The starting design was a minibinder of 65 residues, two helices joined by a short loop, and it had no position on its target that could be modelled with confidence. That target was a ParB/RepB/Spo0J family partition protein from Klebsiella, possibly just one domain of it.

Target sequence: MAKNSIDAYGASGKSNVLFFEPESLHLVTDTTHPLYDERVHLPLNEAVILNIMELGVLEPIIVWKDPETGKTCVVAGRQRVKNAMEANARRKRAGLEPWPVPGIAKRGSAIQMAKYMVSENEITQPDTPLGRAKKMVQQMEYGHDENDIALLFGCSVKTVQATVALLDATHAVQ

Starting design: SAALARLRRMRRELRQIRRFFQEELEEAKDPELRRWLEELIAMSAELLREVNEAIRREEAEEAAQ

Computed backbone of the complex, before any changes:
Amino acid sequence: MAKNSIDAYGASGKSNVLFFEPESLHLVTDTTHPLYDERVHLPLNEAVILNIMELGVLEPIIVWKDPETGKTCVVAGRQRVKNAMEANARRKRAGLEPWPVPGIAKRGSAIQMAKYMVSENEITQPDTPLGRAKKMVQQMEYGHDENDIALLFGCSVKTVQATVALLDATHAVQ
Amino acid sequence: SAALARLRRMRRELRQIRRFFQEELEEAKDPELRRWLEELIAMSAELLREVNEAIRREEAEEAAQ
Repeated sequence: MAKNSIDAYGASGKSNVLFFEPESLHLVTDTTHPLYDERVHLPLNEAVILNIMELGVLEPIIVWKDPETGKTCVVAGRQRVKNAMEANARRKRAGLEPWPVPGIAKRGSAIQMAKYMVSENEITQPDTPLGRAKKMVQQMEYGHDENDIALLFGCSVKTVQATVALLDATHAVQ
Repeated sequence: SAALARLRRMRRELRQIRRFFQEELEEAKDPELRRWLEELIAMSAELLREVNEAIRREEAEEAAQ
């Protein structure tokens, strides 16, 4: 288990985690754009705003720089960005520093991003314990170790390990 | 048989996982974590039911031989 080591935070190998001001990110609202998703219109969530005010956004968003416009578009994590904007506005009024939003930059065509958006939304919309377990595995693919995952999900490292083992058992039964 | 041995090992592992979640639930205070642990316990129980059914089928097939 890679606890508290520089290697556990991606000091070795490549990490694509960057930090953004949420106001610098483009939320696509043009219904004809490949990255349009109706969820961009969902209302702010007070509980999420309060959580972000205290902890910042912990789960990285996915971004893509549109080569035609030069804008940094949000591929996944629209709600985190929207709620982070409001959280940072409240922090500013309280005299506090704003939180940056962690993000992973992806390269490719707009069509490839749209396909990734659909796949990511299915993984990051956990209505069940299985969906949440898949999200944990995805975070490992982003370069997070079990300690990072435990922090992100608000549970123990052993709970992360048991949840992943449960996912493996689900696949083995099938 | 190898299939039965594999299934029994899987059942043992699932029982350990469910017990671990039950123990974590006893210590958890955060309402969202508690709800999540309850869901994980329910999923573990459902998988155990599926594995037990598979074991019963395999045992019945071996007894019929």

All structures and effects here were computed rather than measured, with each effect resting on how a prediction rated the interface. Each new design was made from the best so far, the incumbent, and compared with it. Swaps always refer to binder residues.

E39→D + S44→A + E50→D, all in the second helix, had essentially no predicted effect on binding. With these smaller side chains, D39 lay against the target's P129, while A44 and D50 grazed its L166 and V173. Having contacts to describe did not make the design better, and the start remained the incumbent.

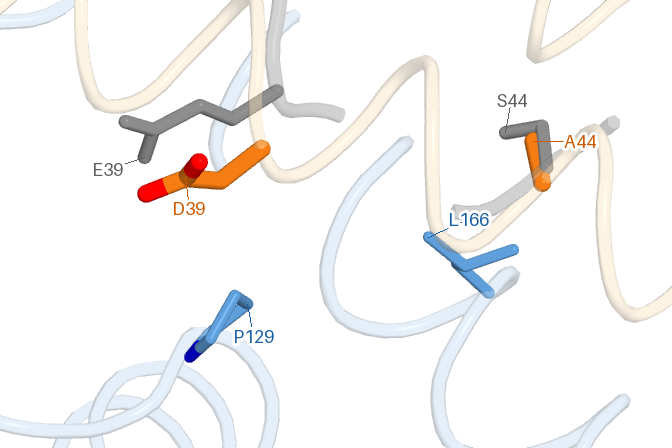
E39→D and S44→A near the target's P129 and L166, with old side chains in gray, new ones in orange and target residues in blue. Here and below, any dashes link polar atoms that lie close in one sampled model; a bond that most other predictions lack is treated as absent in the text.

In the E24→R + L47→M + E50→R variant, the binder's predicted hold on the target was weaker. An acid on each helix became arginine, a substantial shift toward positive charge, and a branched leucine became a flexible methionine. Neither design had a reliable pose, so contacts could not explain the decline.

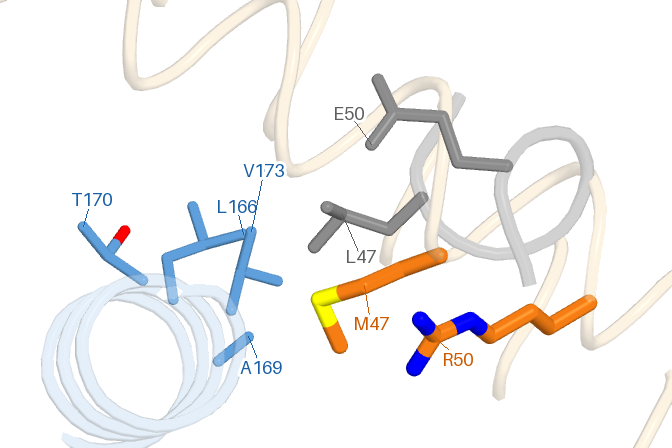
L47→M and E50→R with the target's L166, A169, T170 and V173.

Relative to the incumbent, W36→L + E39→Y + L40→I was predicted to disfavor complex formation. These swaps reshaped one stretch of the second helix, removing a large ring at 36 and adding one at 39. The binder still found no convincing position, leaving the cause open.

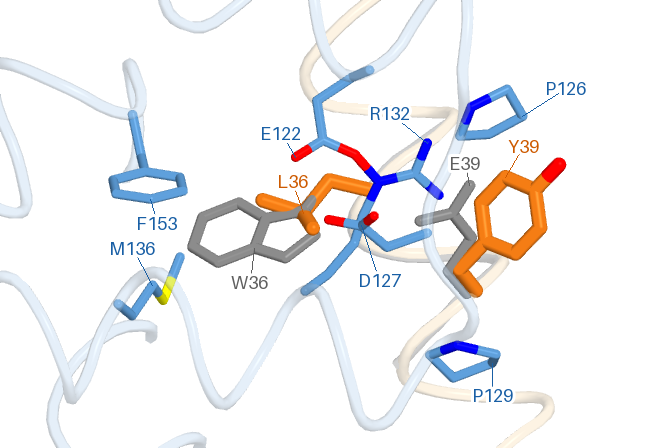
W36→L and E39→Y, with the old binder laid onto the new pose, near target residues including P129, R132, M136 and F153.

M10→Q + E24→K + S44→N was unfavorable for predicted binding. It made position 10 polar, reversed the charge at 24 and put a larger polar group at 44. The placement stayed uncertain, and no single swap could be blamed.

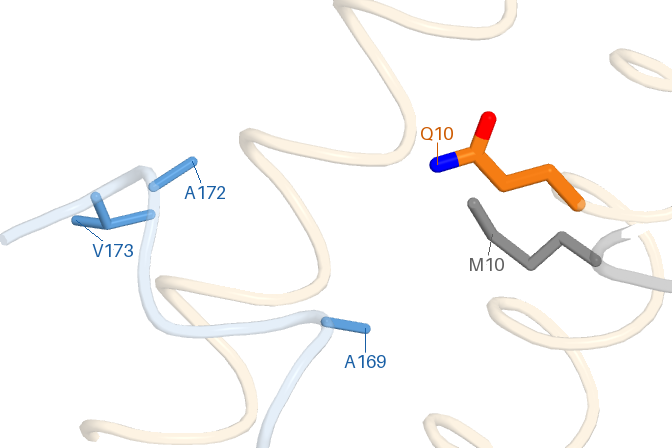
M10→Q beside the target's A169, A172 and V173.

With I17→Q + E24→T + L40→K, the modelled hold on the target was weaker. Each helix lost a hydrophobic side chain of the kind that commonly supports a fold or an interface. That may have mattered, though there was no dependable pose to check it against.

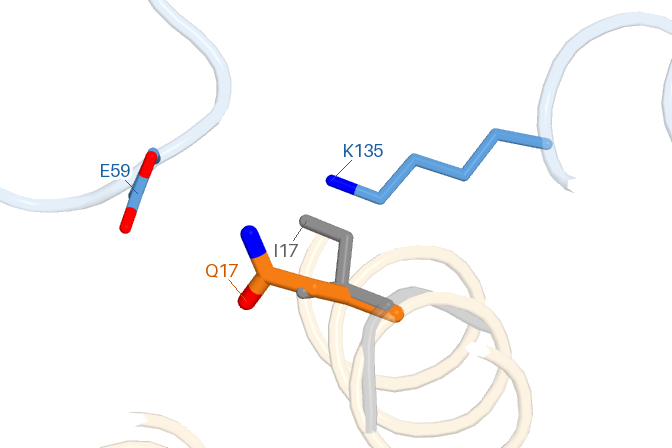
I17→Q, with the old binder laid onto the new pose, and the target's E59 and K135.

L47→T alone was predicted to favor complex formation. The binder now had a defined pose, in which T47, on the second helix, both packed against the target's T170 and hydrogen-bonded to it. Threonine offers a methyl group and a hydroxyl on a short side chain, which plausibly suited a partner with the same mixed character. With nothing else changed, the gain belonged to this swap, and the design became the incumbent.

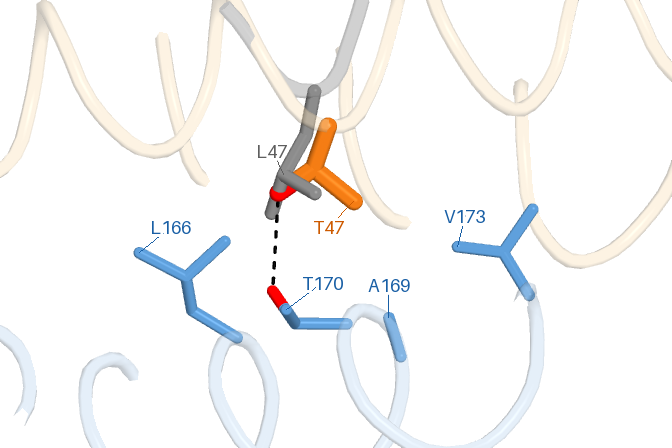
L47→T with the target's L166, A169, T170 and V173.

W36→F + R57→E + E59→K left predicted binding about where it was. W36 had rested against the target's R132, M136 and C155. The smaller phenylalanine kept R132 and M136 but lost C155, while the binder's L40 picked up the target's T163. Positions 57 and 59 made no lasting contact with either charge. The swaps were not carried forward.

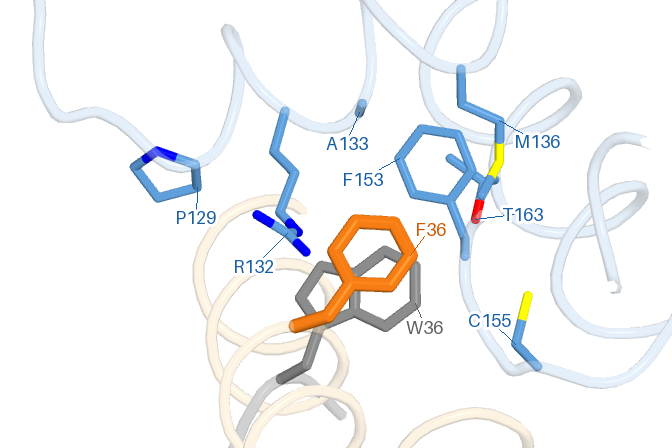
W36→F among target residues including R132, M136 and C155.

In the F21→Q variant, the computed hold on the target was far weaker. F21, on the first helix, had packed against the target's A162, and with glutamine there the whole binder lost its reliable pose. An alanine exposes a small nonpolar surface that a ring can cover well and a polar amide poorly. This lone swap showed that F21 mattered greatly, probably through that packing and perhaps also by supporting the binder's fold.

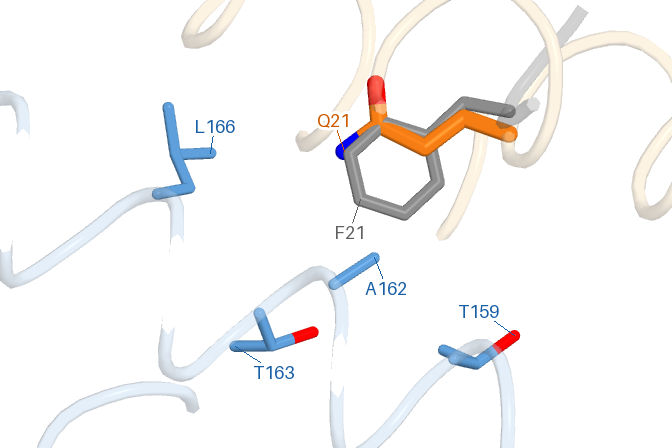
F21→Q with the target's T159, A162, T163 and L166.

Compared with the incumbent, W36→F + E50→T + A54→L was expected to favor the complex. F36 again kept the target's R132 and M136 and gave up C155, and L40 again reached T163. Farther along, T50 maintained contact with the target's V173, which L54 now reached where alanine had not. The binder's M10 also joined in at V173 as V51 withdrew. Since W36→F had already appeared in a neutral design, a more hydrophobic setting for this valine was the likelier explanation, though no swap was isolated. All three passed into the new incumbent.

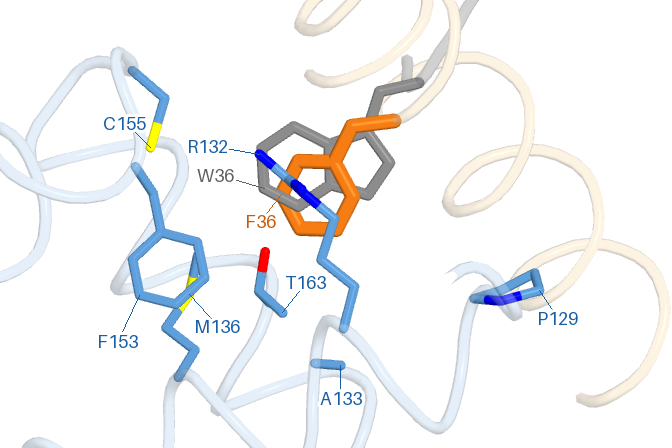
W36→F near the target's P129, R132, A133, M136 and C155.

R18→K + F20→H + T47→L had an unfavorable predicted effect. Position 18 stayed clear of the target. H20 kept the target's K158 and T159 and hydrogen-bonded to T159, including its backbone, but lost the phenylalanine's contact with A162. L47 spread over the target's A169, T170 and V173 without threonine's hydrogen bond, and the binder's L40, T50 and L54 all lost contacts. The bulkier leucine may have kept its neighbors from seating, and the new hydrogen bonds did not rescue the design.

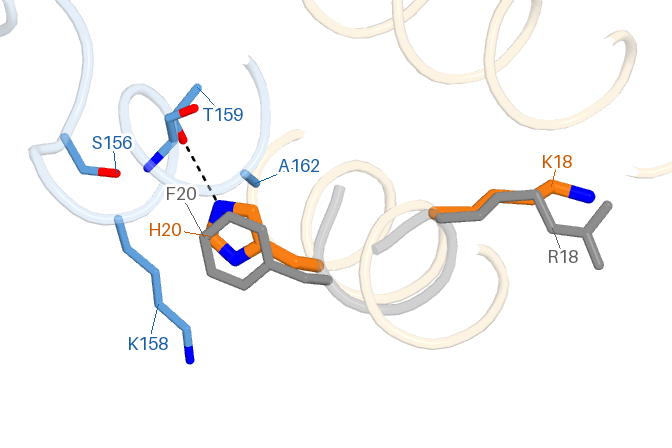
F20→H and R18→K with the target's S156, K158, T159 and A162.

In the K29→R + L37→F + L40→M variant, the predicted hold was stronger. Position 29, in the loop, stayed off the target, and F37 only brushed its T159, as leucine had. M40 exchanged the target's T163 for A133 and L166, nonpolar partners suited to a long, flexible side chain. Meanwhile the binder's F21 gained T163 and F36 gained P129 and A133, although L33 lost C155 and M43 lost P129 and L130. Methionine may have prompted this repacking, but the three swaps were tested only together, and together they entered the incumbent.

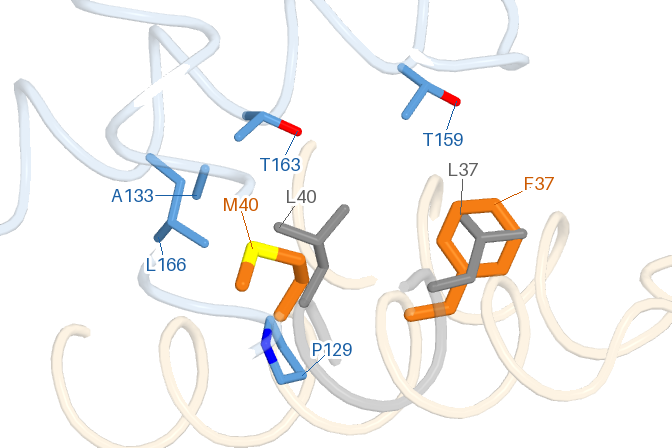
L40→M and L37→F with the target's P129, A133, T159, T163 and L166.

Relative to that incumbent, E39→L + S44→L + T47→V was predicted to strongly disfavor complex formation. The original residues had met the target's P129, L166 and T170 respectively, and the variant had no trustworthy pose. Valine is shaped like threonine but cannot make its hydrogen bond, and leucine may have been too large for a serine's place. Whatever the cause, more hydrophobicity was not automatically helpful.

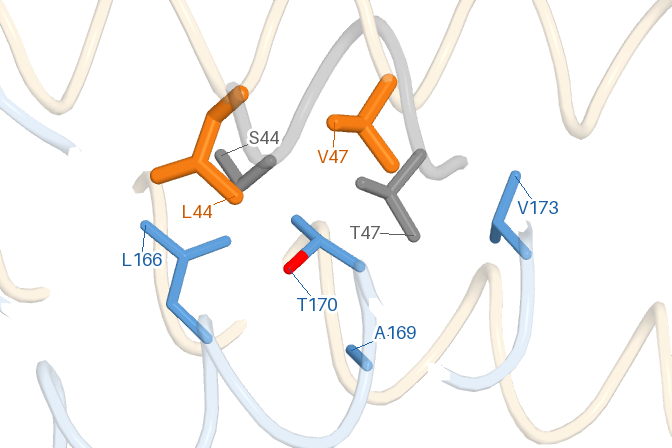
T47→V and S44→L with the target's L166, A169, T170 and V173.

L14→Q + F37→Y + M43→Q was highly unfavorable for modelled binding. L14 had covered the target's A169, M43 had packed against its L166 and L167, and F37 had made only glancing contact with T159. The pose became unreliable, plausibly because two polar amides replaced side chains that faced nonpolar surface. The tyrosine's part could not be separated out.

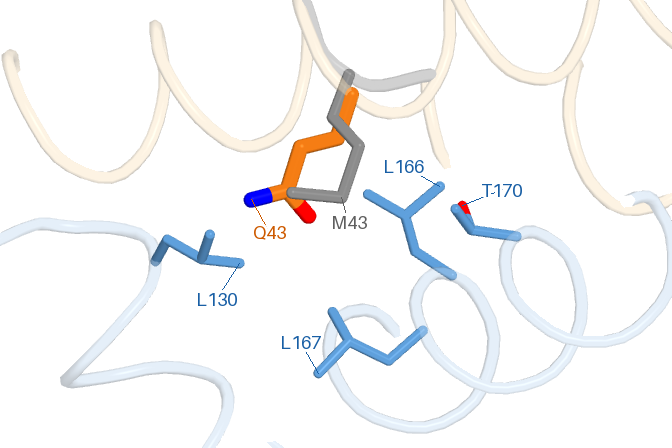
M43→Q, with the variant laid onto the earlier design's pose, beside the target's L130, L166, L167 and T170.

With F20→K + F21→L + F36→R, the expected hold on the target was much weaker. F20 and F21 had together covered the target's K158, T159, A162 and T163, while F36 had spanned P129, R132, A133, M136 and T163. Without these rings, the binder could no longer be placed with confidence. Besides sacrificing packing, the swaps put positive charges where the target already had K158 and R132, which may have added repulsion.

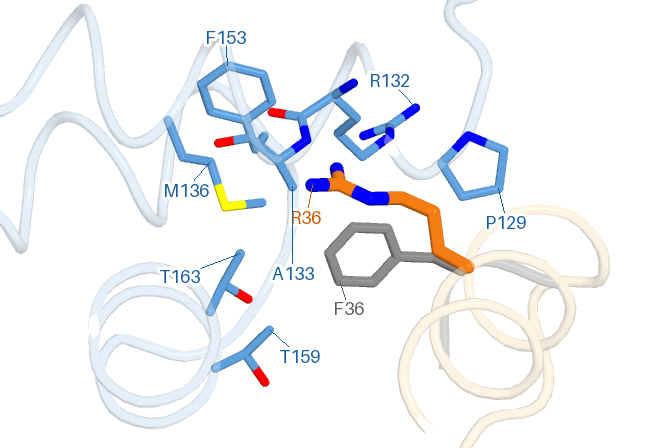
F36→R, with the variant laid onto the earlier design's pose, among target residues including P129, R132, A133 and M136.

Set against the incumbent, R35→E + M40→L + T50→E was predicted to disfavor the complex. E35 made fuller contact with the target's P129 than arginine had, and E50 still touched V173. L40 kept the target's L166 but traded A133 for T163. Elsewhere the binder's M10, F36 and T47 lost packing against V173, T163 and T170 respectively. Two of these swaps undid parts of earlier gains, and the scattered losses suggested a looser fit overall.

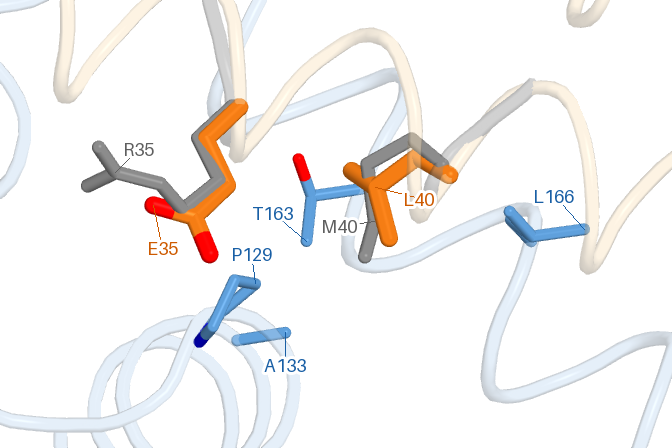
M40→L and R35→E with the target's P129, A133, T163 and L166.

D30→S + L33→W + E59→K was favorable for predicted binding. L33, near the start of the second helix, had only skimmed the target's G154 and C155, whereas tryptophan packed against C155 and R132. Its broad ring can lie along an arginine side chain, making it the most visible explanation. The binder's R35 also settled against the target's P129. Positions 30 and 59 made no steady contact, though removing two acids could have acted indirectly. The incumbent took on all three swaps.

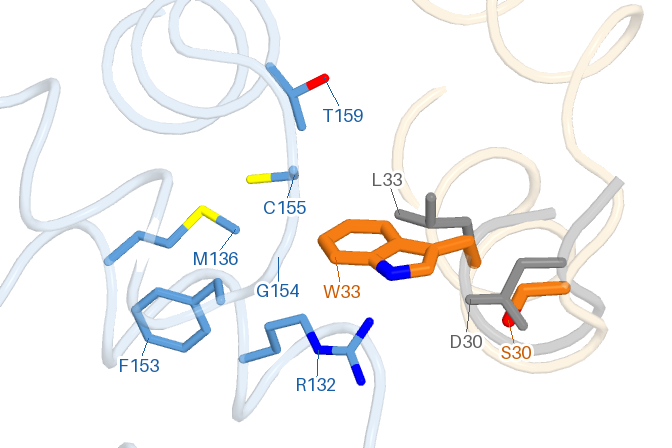
L33→W and D30→S near target residues including R132, G154 and C155.

In the I17→E + E24→K + E39→Q variant, the modelled hold was far weaker. I17 had sat against the target's A165 and L166, E24 had grazed T159, and E39 had rested on P129. No dependable pose survived. Burying a charged glutamate against alanine and leucine would be costly, so I17→E was the leading suspect, although the other swaps could have contributed.

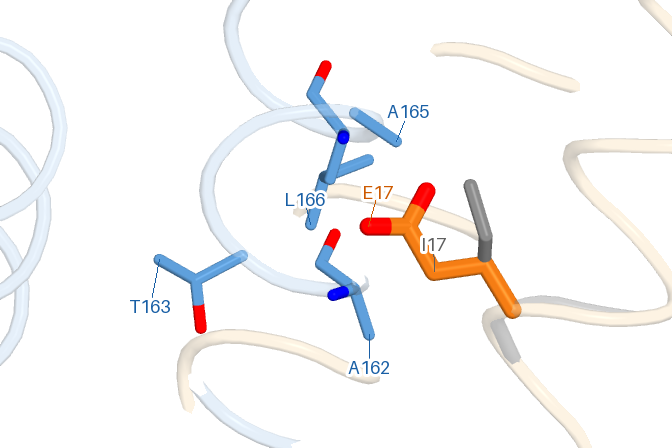
I17→E, with the variant laid onto the earlier design's pose, beside the target's A162, T163, A165 and L166.

Relative to the incumbent, F20→G + F36→K + M40→L was computed to disfavor complex formation sharply. Glycine, with no side chain, gave up F20's contacts with the target's K158, T159 and A162. K36 kept only R132, bringing like charges close, and L40 left A133 and L166 for P129. The binder's W33 gained packing and a backbone hydrogen bond at the target's G154, and F37 pressed onto T159, but F21 lost T163, W33 lost R132 and R35 lost P129. The new contacts apparently fell well short of replacing the aromatic packing.

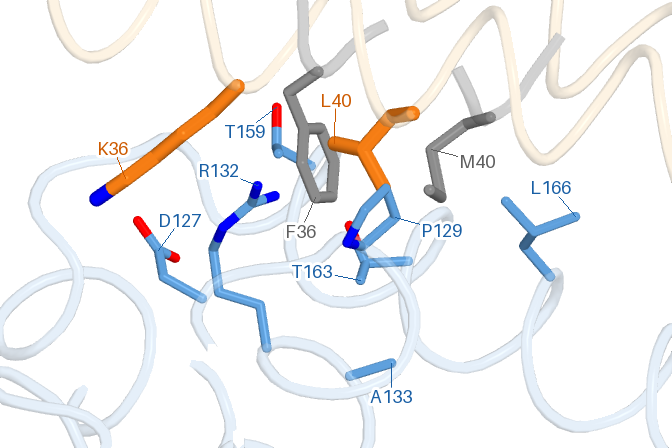
F36→K and M40→L among target residues including P129, R132, A133 and L166.

The best design overall was therefore the incumbent carrying K29→R + D30→S + L33→W + W36→F + L37→F + L40→M + L47→T + E50→T + A54→L + E59→K. It had a confidently modelled interface and was predicted to bind far better than the start.

Final design: SAALARLRRMRRELRQIRRFFQEELEEARSPEWRRFFEEMIAMSAETLRTVNELIRREKAEEAAQ

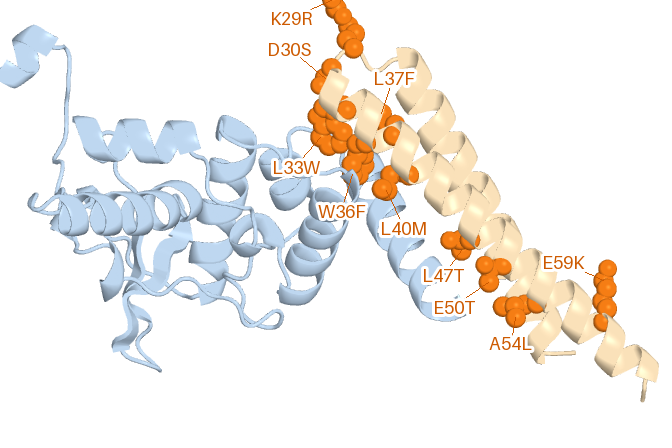
The whole final complex, with the target in pale blue, the binder in pale orange and side chains that differ from the start as orange spheres.

For this target, the predictions favored a largely hydrophobic face built from both binder helices, covering the target's helical stretch from K158 to V173 and the neighboring patch around P129, R132 and A133. On the first helix, that meant nonpolar M10, L14 and I17 against the target's V173, A169 and A165/L166, followed by aromatic F20 and F21 around its A162. On the second, it meant aromatic W33 and F36 beside the target's R132, flexible M40 and M43 around L166, and T50 and L54 at V173. The binder's R35 and E39 rested against the target's P129, and its small S44 against L166. Position 47 favored a compact threonine able to hydrogen-bond to the target's T170.

The evidence was clearest for T47 and F21, whose positions were tested singly, while the rest was inferred from combined swaps. The predictions argued against polar or charged replacements on the hydrophobic face, against positive charge in place of the rings next to the target's R132 and K158, and against purely hydrophobic side chains at binder position 47.